Tuning a minibinder against a Ligilactobacillus phage protein

The surface that the binder covered on this Ligilactobacillus phage protein had two characters. One part was a stretch of β-strands bearing isoleucines and aromatic rings. Beside it lay an acidic patch, where glutamates ran from a helix through a loop and onto the strands.

The target sequence, possibly one domain of the full protein, was: MTLPNTKVAKILSEDSELMDMLNAIRAKKLTYNPVFTSTPKDDFNNAPWIRITNIPYDAAIYADDKRAIEFHRVQVDFWVEKKDKSKVSEIIDRIYDVLEEHEYERYYLSIHDDADDNNLVMVTGNFEGYRERN

The 84-residue starting minibinder was: GPDVSPGDVVRVRAPRRNGKTVVLIIVQDPSGDVEILDVPAEEVRPLSVPPSPDEGIVIFEHRGRKFRAAARDASRRFLDLLRQ

In silico complex, binder last:
Amino acid sequence: MTLPNTKVAKILSEDSELMDMLNAIRAKKLTYNPVFTSTPKDDFNNAPWIRITNIPYDAAIYADDKRAIEFHRVQVDFWVEKKDKSKVSEIIDRIYDVLEEHEYERYYLSIHDDADDNNLVMVTGNFEGYRERN
Amino acid sequence: GPDVSPGDVVRVRAPRRNGKTVVLIIVQDPSGDVEILDVPAEEVRPLSVPPSPDEGIVIFEHRGRKFRAAARDASRRFLDLLRQ
């Protein structure tokens, strides 16, 4: 069973329109996937990039004392350089549209300067999905 | 008035699929049955839509069946769809 953050990362990395938006901003085309499921601490410094993390969340709808539907939540962060701040809204909208087509819904959005790098803007979107249980 | 016992909507969303908007309804009825309904957006009729996206109750109808959802359980796109 694929974890929610891995599933969302696959969805986003396979969207050619989103990847093209990121590549158009970036000075060079990457040879690796800019959508991460863990923190890329040591070697990644080429904005924009995306990180997907799981949000602790255990909610379900029960039928006959069994879980019928389970909800799960993910945090989708992306970073852009401040010079590219004008592109933030279209990236936000594309991520939203792609995930909504896959039955994820955004319930939180935050845009702020990155705490660790003054040259970056960080955008966080929290999304909720679900799965049916057998 | 009608004795309205709307199904308990857990979530309602308005995803786009193949260029068309669909209304996705996750509902648990009074018998405890859980349904996932996937209906054409044009078949959904608003009956009551709150002015605020964060508070209030949305009431809507599909083929004579009434649904009641807290605004916080409805996606922004669904609320926008109903407000036009």

Nothing was measured in a lab: the structures were predicted, and each effect was judged by a calculation on the modelled interface.

At the start, the binder's V10, I26, V34 and I36 rested on the patch formed by the target's I61, I69, F71 and Y130. Its R11 and R13 paired with the target's E128, while R17 reached E103 and R77 reached D97 and E100. Each candidate applied binder edits to the baseline, meaning the best design so far.

The first candidate, L24F+R77K, was disfavored by the calculation. The binder's strand residue L24 had lain against the target's E103 and Y130, and its helix residue R77 had formed salt bridges with D97 and E100. The candidate could not be placed reliably on the target, so its new contacts were unknown. A bulky ring might have crowded the site, or lysine might have bridged the acids less well than arginine.

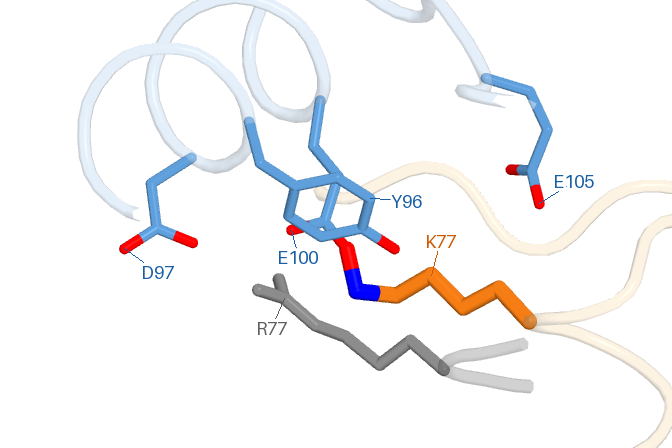
R77K is shown near the target's Y96, D97, E100 and E105, with the old side chain gray, the new one orange and target residues blue. Only one of the repeated predictions is pictured each time, with dashes for its possible hydrogen bonds; a bond that most other predictions lack is treated as absent in the text.

I26L+S75V was predicted to bind worse. I26, on the binder's second strand, had touched the target's Y130, and S75, in a loop, had touched E105. No trustworthy arrangement of the complex emerged. Leucine branches differently from isoleucine, and valine puts a nonpolar group beside an acid, so either edit could have been responsible.

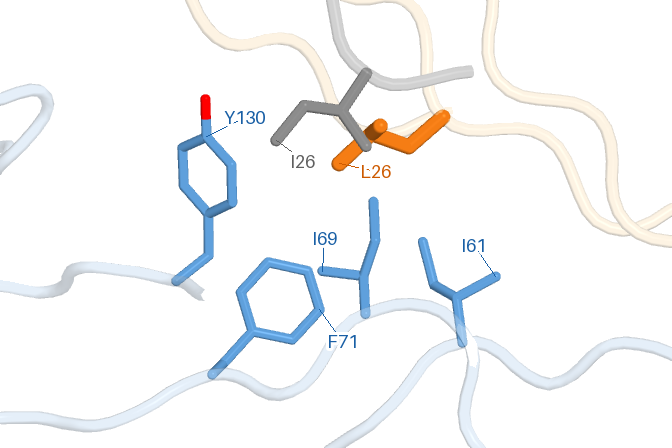
I26L is shown with the target's I61, I69, F71 and Y130.

With D38K, predicted affinity was higher. The aspartate, on the binder's third strand, had made no lasting contact, whereas the lysine formed a salt bridge with the target's E103. The gain belonged to this single edit, probably because it replaced a negative charge near the acidic patch with a long, positive side chain that could reach it. K38 entered the baseline.

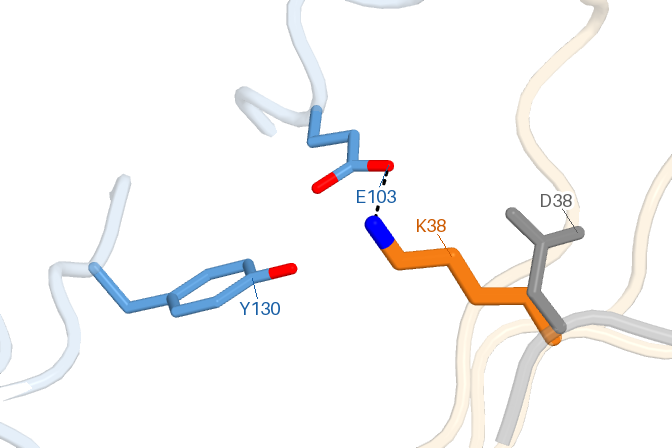
D38K is shown with the target's E103 and Y130.

The calculation strongly disfavored L24F+K38E. In the baseline, L24 leaned on the target's Y130 and K38 paired with E103, but the candidate had no dependable binding position. Glutamate at position 38 would be expected to turn attraction into repulsion. L24F had also appeared in an earlier losing pair, however, so the charge reversal could not take all the blame.

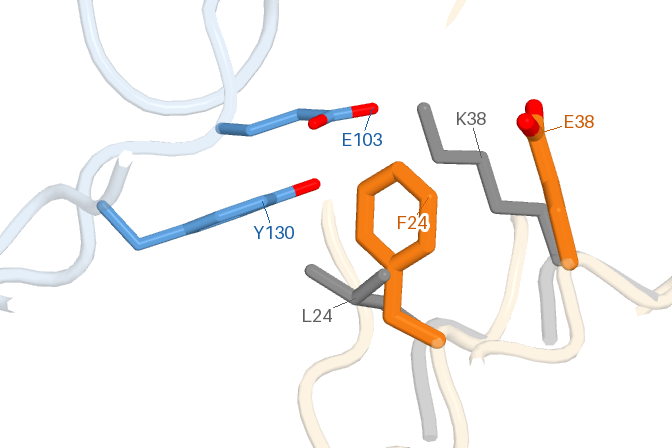
L24F+K38E is shown laid onto the earlier design's pose, with the target's E103 and Y130.

P15R+R16E lowered predicted affinity sharply. Both positions lay in a binder loop, where P15 sat against the target's E100 and R16 grazed E100 and E101. The model could not settle on a complex. Removing proline may have loosened the loop, and the new glutamate would have brought negative charge close to the target's acids.

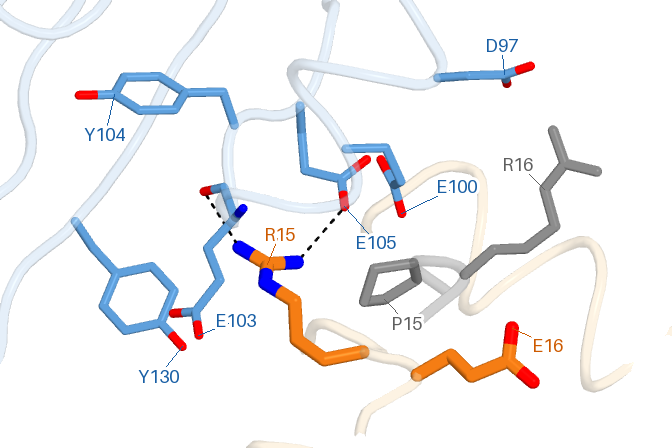
P15R+R16E is shown with target residues including D97, E100, E103 and E105.

V10F+R16K+R17K was favored by the calculation. On the binder's first strand, V10 had touched the target's I61 and F71, while F10 touched only I61. In the loop, K16 remained at the fringe of E100 and E101, and K17 preserved the salt bridge to E103. The binder's N18 gained a backbone hydrogen bond to the target's E101, and its Q28 lost contact with I61. The loop may have seated better while keeping its charge, though no edit could be credited alone. All three were carried forward.

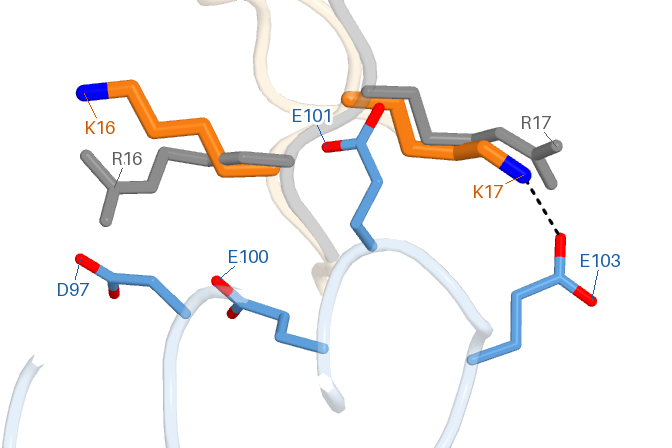
R16K+R17K is shown with the target's D97, E100, E101 and E103.

R13V+I26F was predicted to bind much worse. R13, on the binder's first strand, had hydrogen-bonded to the backbone of the target's E103 and E128, lain along E105 and formed a salt bridge with E128. I26 had packed against F71 and Y130. The candidate's placement was too uncertain to read, but valine could supply none of arginine's side-chain polar bonds, and phenylalanine may have been too large beside the target's rings.

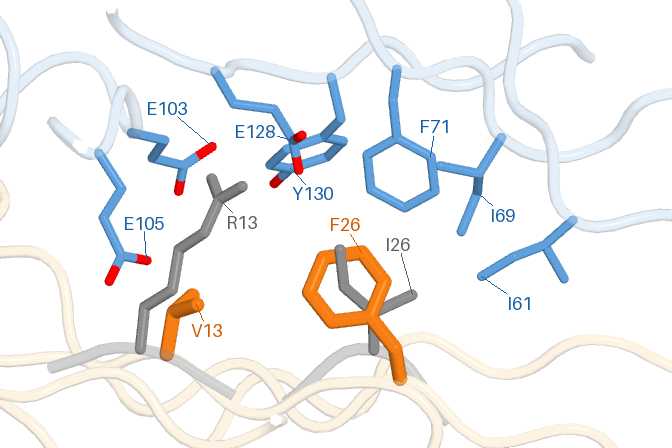
R13V+I26F is shown with target residues including F71, E103, E105, E128 and Y130.

For K17H+I36M, predicted affinity was lower. H17 touched the target's E101 and E103 and hydrogen-bonded to E103, but the salt bridge was gone. M36, on the third strand, met the same target residues as isoleucine had: I69, Y130 and E132. Elsewhere, the binder's I26 lost Y130 and its Q28 lost a hydrogen bond to the Y62 backbone. Histidine is mostly neutral at physiological pH, so weaker attraction was one plausible cause.

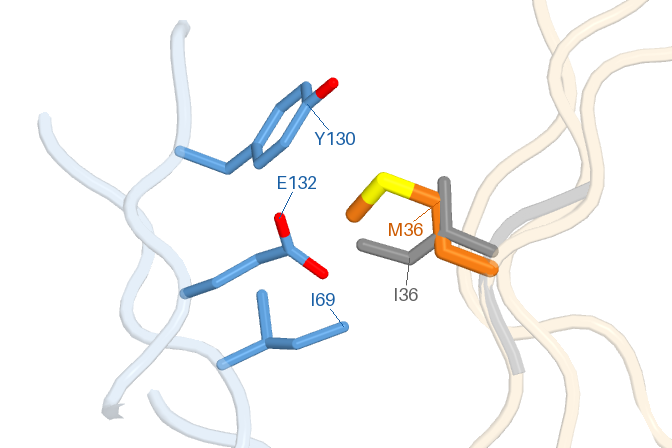
I36M is shown with the target's I69, Y130 and E132.

F10L+P15H+K17Y was heavily disfavored by the calculation. L10 still touched the target's I61, and H15 kept contact with E100 while adding a hydrogen bond to its backbone and contact with E103. Y17, however, rested on E101 in place of bridging to E103. Among other shifts, the binder's R13 gained a salt bridge to E105, its N18 lost the bond to E101, its I26 moved from Y130 to I69, and its D33 approached the like-charged target residue D64. The added contacts apparently did not make up for these disturbances.

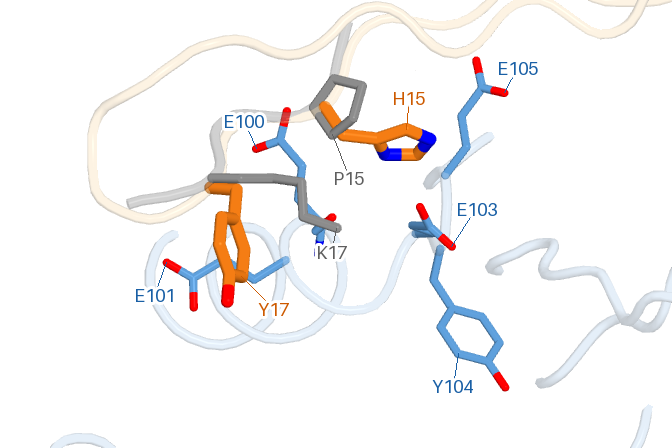
P15H+K17Y is shown with target residues including E100, E101, E103 and E105.

Predicted affinity fell steeply with F10I+L24K. I10 stayed on the target's I61, and K24 formed a salt bridge with E103, which leucine had only brushed. Meanwhile the binder's K17 lost its own bridge to E103 and shifted to E101, N18 lost its bond to E101, and I26 lost the target's F71. New bonds from the binder's R76 and R77 to the target's E105 and D97 did not rescue the candidate. The added lysine may have displaced an existing partner of E103, although the smaller residue at position 10 could also have mattered.

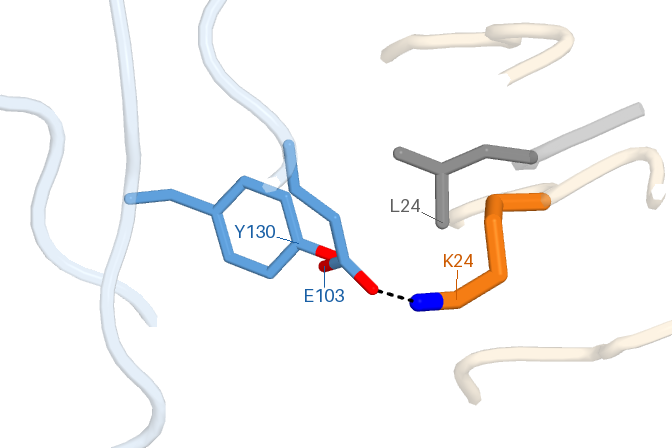
L24K is shown with the target's E103 and Y130.

P15V+R76A was predicted to bind far worse. P15 had rested on the target's E100, while R76, in the binder's helix, had only skimmed E105. No reliable complex was obtained. Valine lacks the ring with which proline restrains a backbone, and alanine removed a positive charge near the acidic patch, so both edits offered possible explanations.

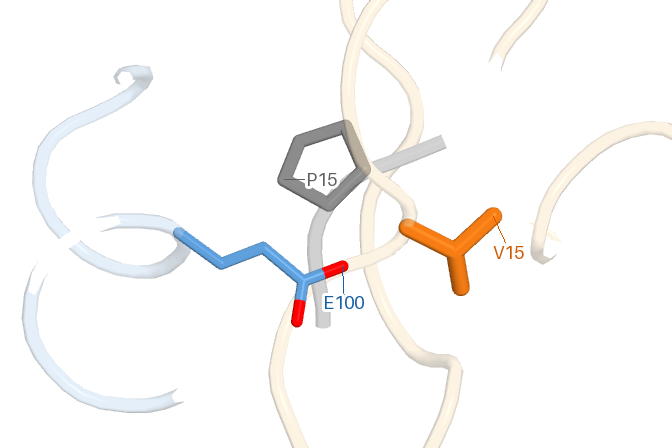
P15V is shown with the target's E100.

R11Y+P15V+K16R was also strongly disfavored by the calculation. In the baseline, R11 on the first strand hydrogen-bonded to the target's Y57, lay on F71 and paired with E128, despite the nearby positive charge of R73. P15 and K16 faced the target's helix. The candidate's position was unresolved. Tyrosine could not have kept the salt bridge, but P15V was again present, and K16R merely restored the starting residue.

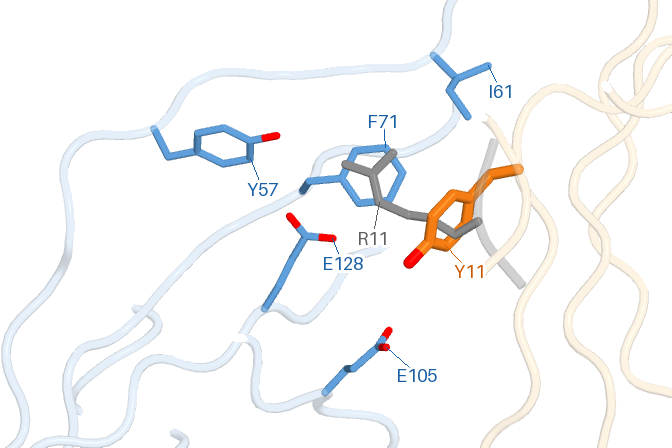
R11Y is shown with the target's Y57, I61, F71, E105 and E128.

A70S+R77P was predicted to bind better. Position 70, on a binder strand, made no steady contact as either alanine or serine. R77 had formed a salt bridge with the target's E100, whereas P77 only brushed Y96, and the binder's R13 gained a salt bridge with E105. Proline might have reshaped the nearby helix to R13's advantage, but the contacts did not establish this. The bridge from position 77 was evidently dispensable here, and both edits joined the baseline.

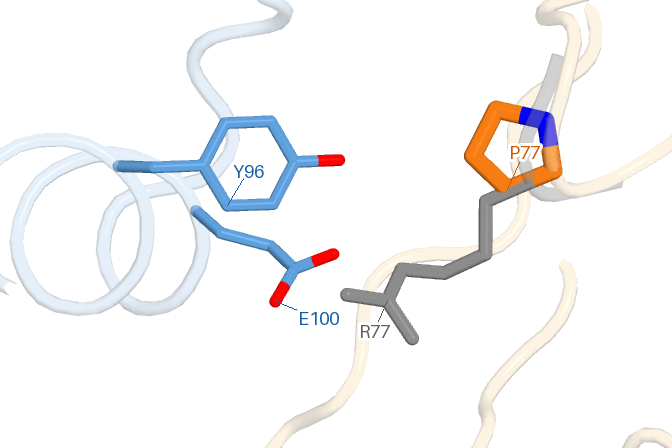
R77P is shown with the target's Y96 and E100.

S75A gave a lower predicted affinity. Serine and alanine both touched the target's E105, so the contacts did not explain the difference. Since the edit removed only a hydroxyl, that group may have supported the binder's loop or suited its polar surroundings. This reading also fitted the earlier loss with valine, although that edit had not been tested alone.

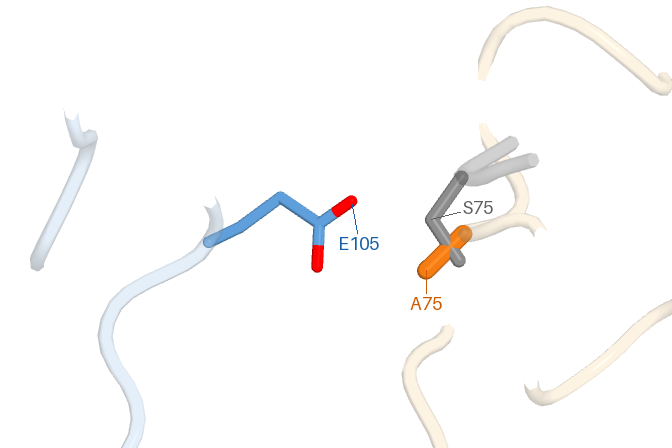
S75A is shown with the target's E105.

The calculation disfavored K16R+Q28Y by a wide margin. R16 stayed as peripheral to the target's E100 and E101 as lysine had been. Y28, on the second strand, retained glutamine's hydrogen bond to the Y62 backbone and added packing on I61, but the binder's I26 lost contact with Y130. The larger ring may have shifted the strand, gaining contact in one place at a cost in another.

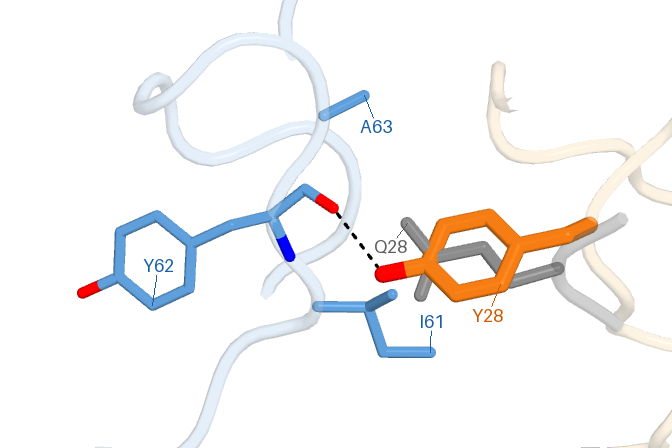
Q28Y is shown with the target's I61, Y62 and A63.

G7D+D8R raised predicted affinity. Neither position, both on the binder's first strand, had a steady target contact before or after, so the contacts offered no explanation. An indirect effect on the strand's shape or charge distribution was possible. Both edits were kept in the baseline.

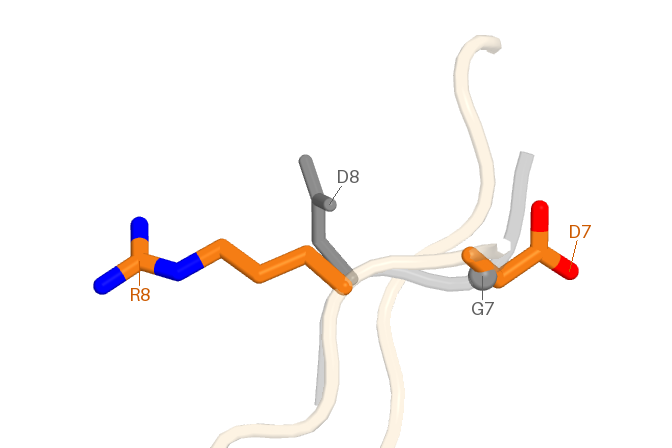
G7D+D8R is shown, with no target residue close enough to be drawn.

With R13G+L24E, predicted affinity was much lower. R13 had bridged the target's E105 and E128 and hydrogen-bonded to the E103 backbone, while L24 had lightly touched E103 and Y130. The model found no convincing placement. Glycine removed the arginine side chain entirely and glutamate added an acid near E103, both changes that would be expected to weaken charge complementarity.

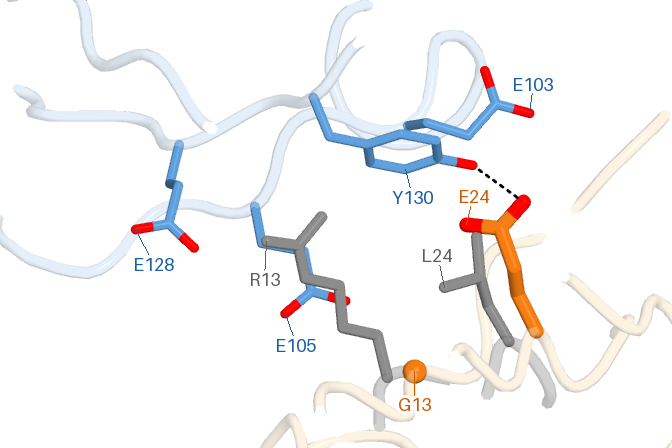
R13G+L24E is shown with the target's E103, E105, E128 and Y130.

K17H on its own was disfavored by the calculation. Lysine had lain against the target's E103 and formed a salt bridge with it, whereas histidine touched only E101. This isolated an edit previously paired with I36M. Together with the arginine, lysine and tyrosine variants, it suggested that position 17 needed a long, positive side chain to hold E103.

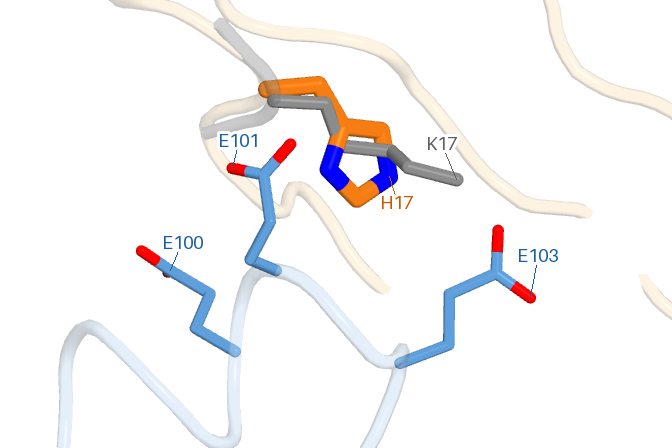
K17H is shown with the target's E100, E101 and E103.

R13L+K16H+Q28M was predicted to bind substantially worse. The baseline's R13 engaged the target's E103, E105 and E128, its K16 hovered near E100 and E101, and its Q28 bonded to the Y62 backbone. The candidate could not be positioned with confidence. Like valine and glycine, leucine at position 13 could not pair with the acids, which made it a likely contributor, though the other edits may have added to the loss.

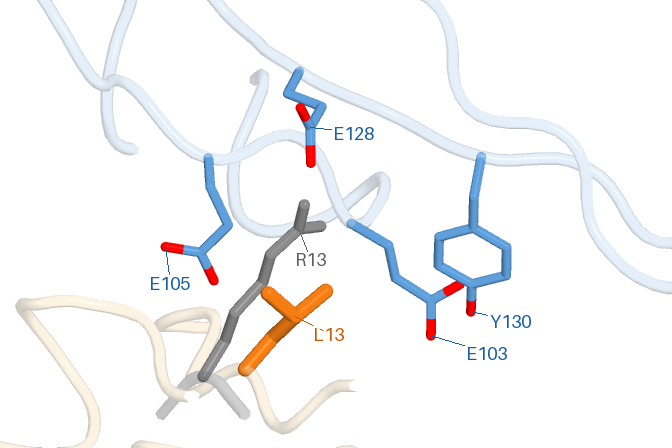
R13L is shown with the target's E103, E105, E128 and Y130.

The best design overall was the baseline established by G7D+D8R. Relative to the start it carried G7D+D8R+V10F+R16K+R17K+D38K+A70S+R77P. Its predicted affinity was far higher, and its interface was modelled with confidence.

Its sequence was: GPDVSPDRVFRVRAPKKNGKTVVLIIVQDPSGDVEILKVPAEEVRPLSVPPSPDEGIVIFEHRGRKFRASARDASRPFLDLLRQ

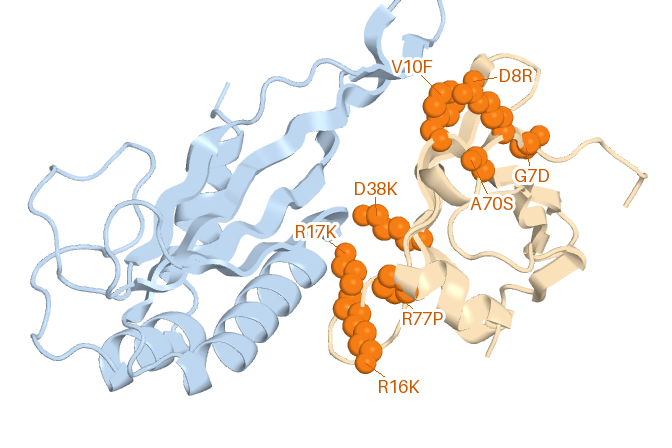
The whole final complex is shown with the target pale blue, the binder pale orange and the side chains that differ from the start as orange spheres.

The predictions favored long, positive side chains aimed at the target's glutamates: the binder's R11 and R13 at E128, R13 also at E105, and K17 and K38 at E103. Single edits supported positions 17 and 38 directly, while the case for the arginines rested on combined edits. The favored design also kept P15 against the target's E100, an N18 backbone bond to E101 and a small polar S75 beside E105. On the nonpolar patch, it placed F10 on the target's I61, I26 on F71 and Y130, V34 on I61, A68 and I69, and I36 on I69, Y130 and E132, with Q28 bonding to the Y62 backbone.

The calculations argued against neutral residues at binder position 17 and alanine at 75. Less directly, they warned against replacing R11, R13, P15 or L24, placing acids at 16 or 38, and putting aromatic rings at 26 or 28. An added contact often accompanied lower predicted affinity when established contacts were lost with it.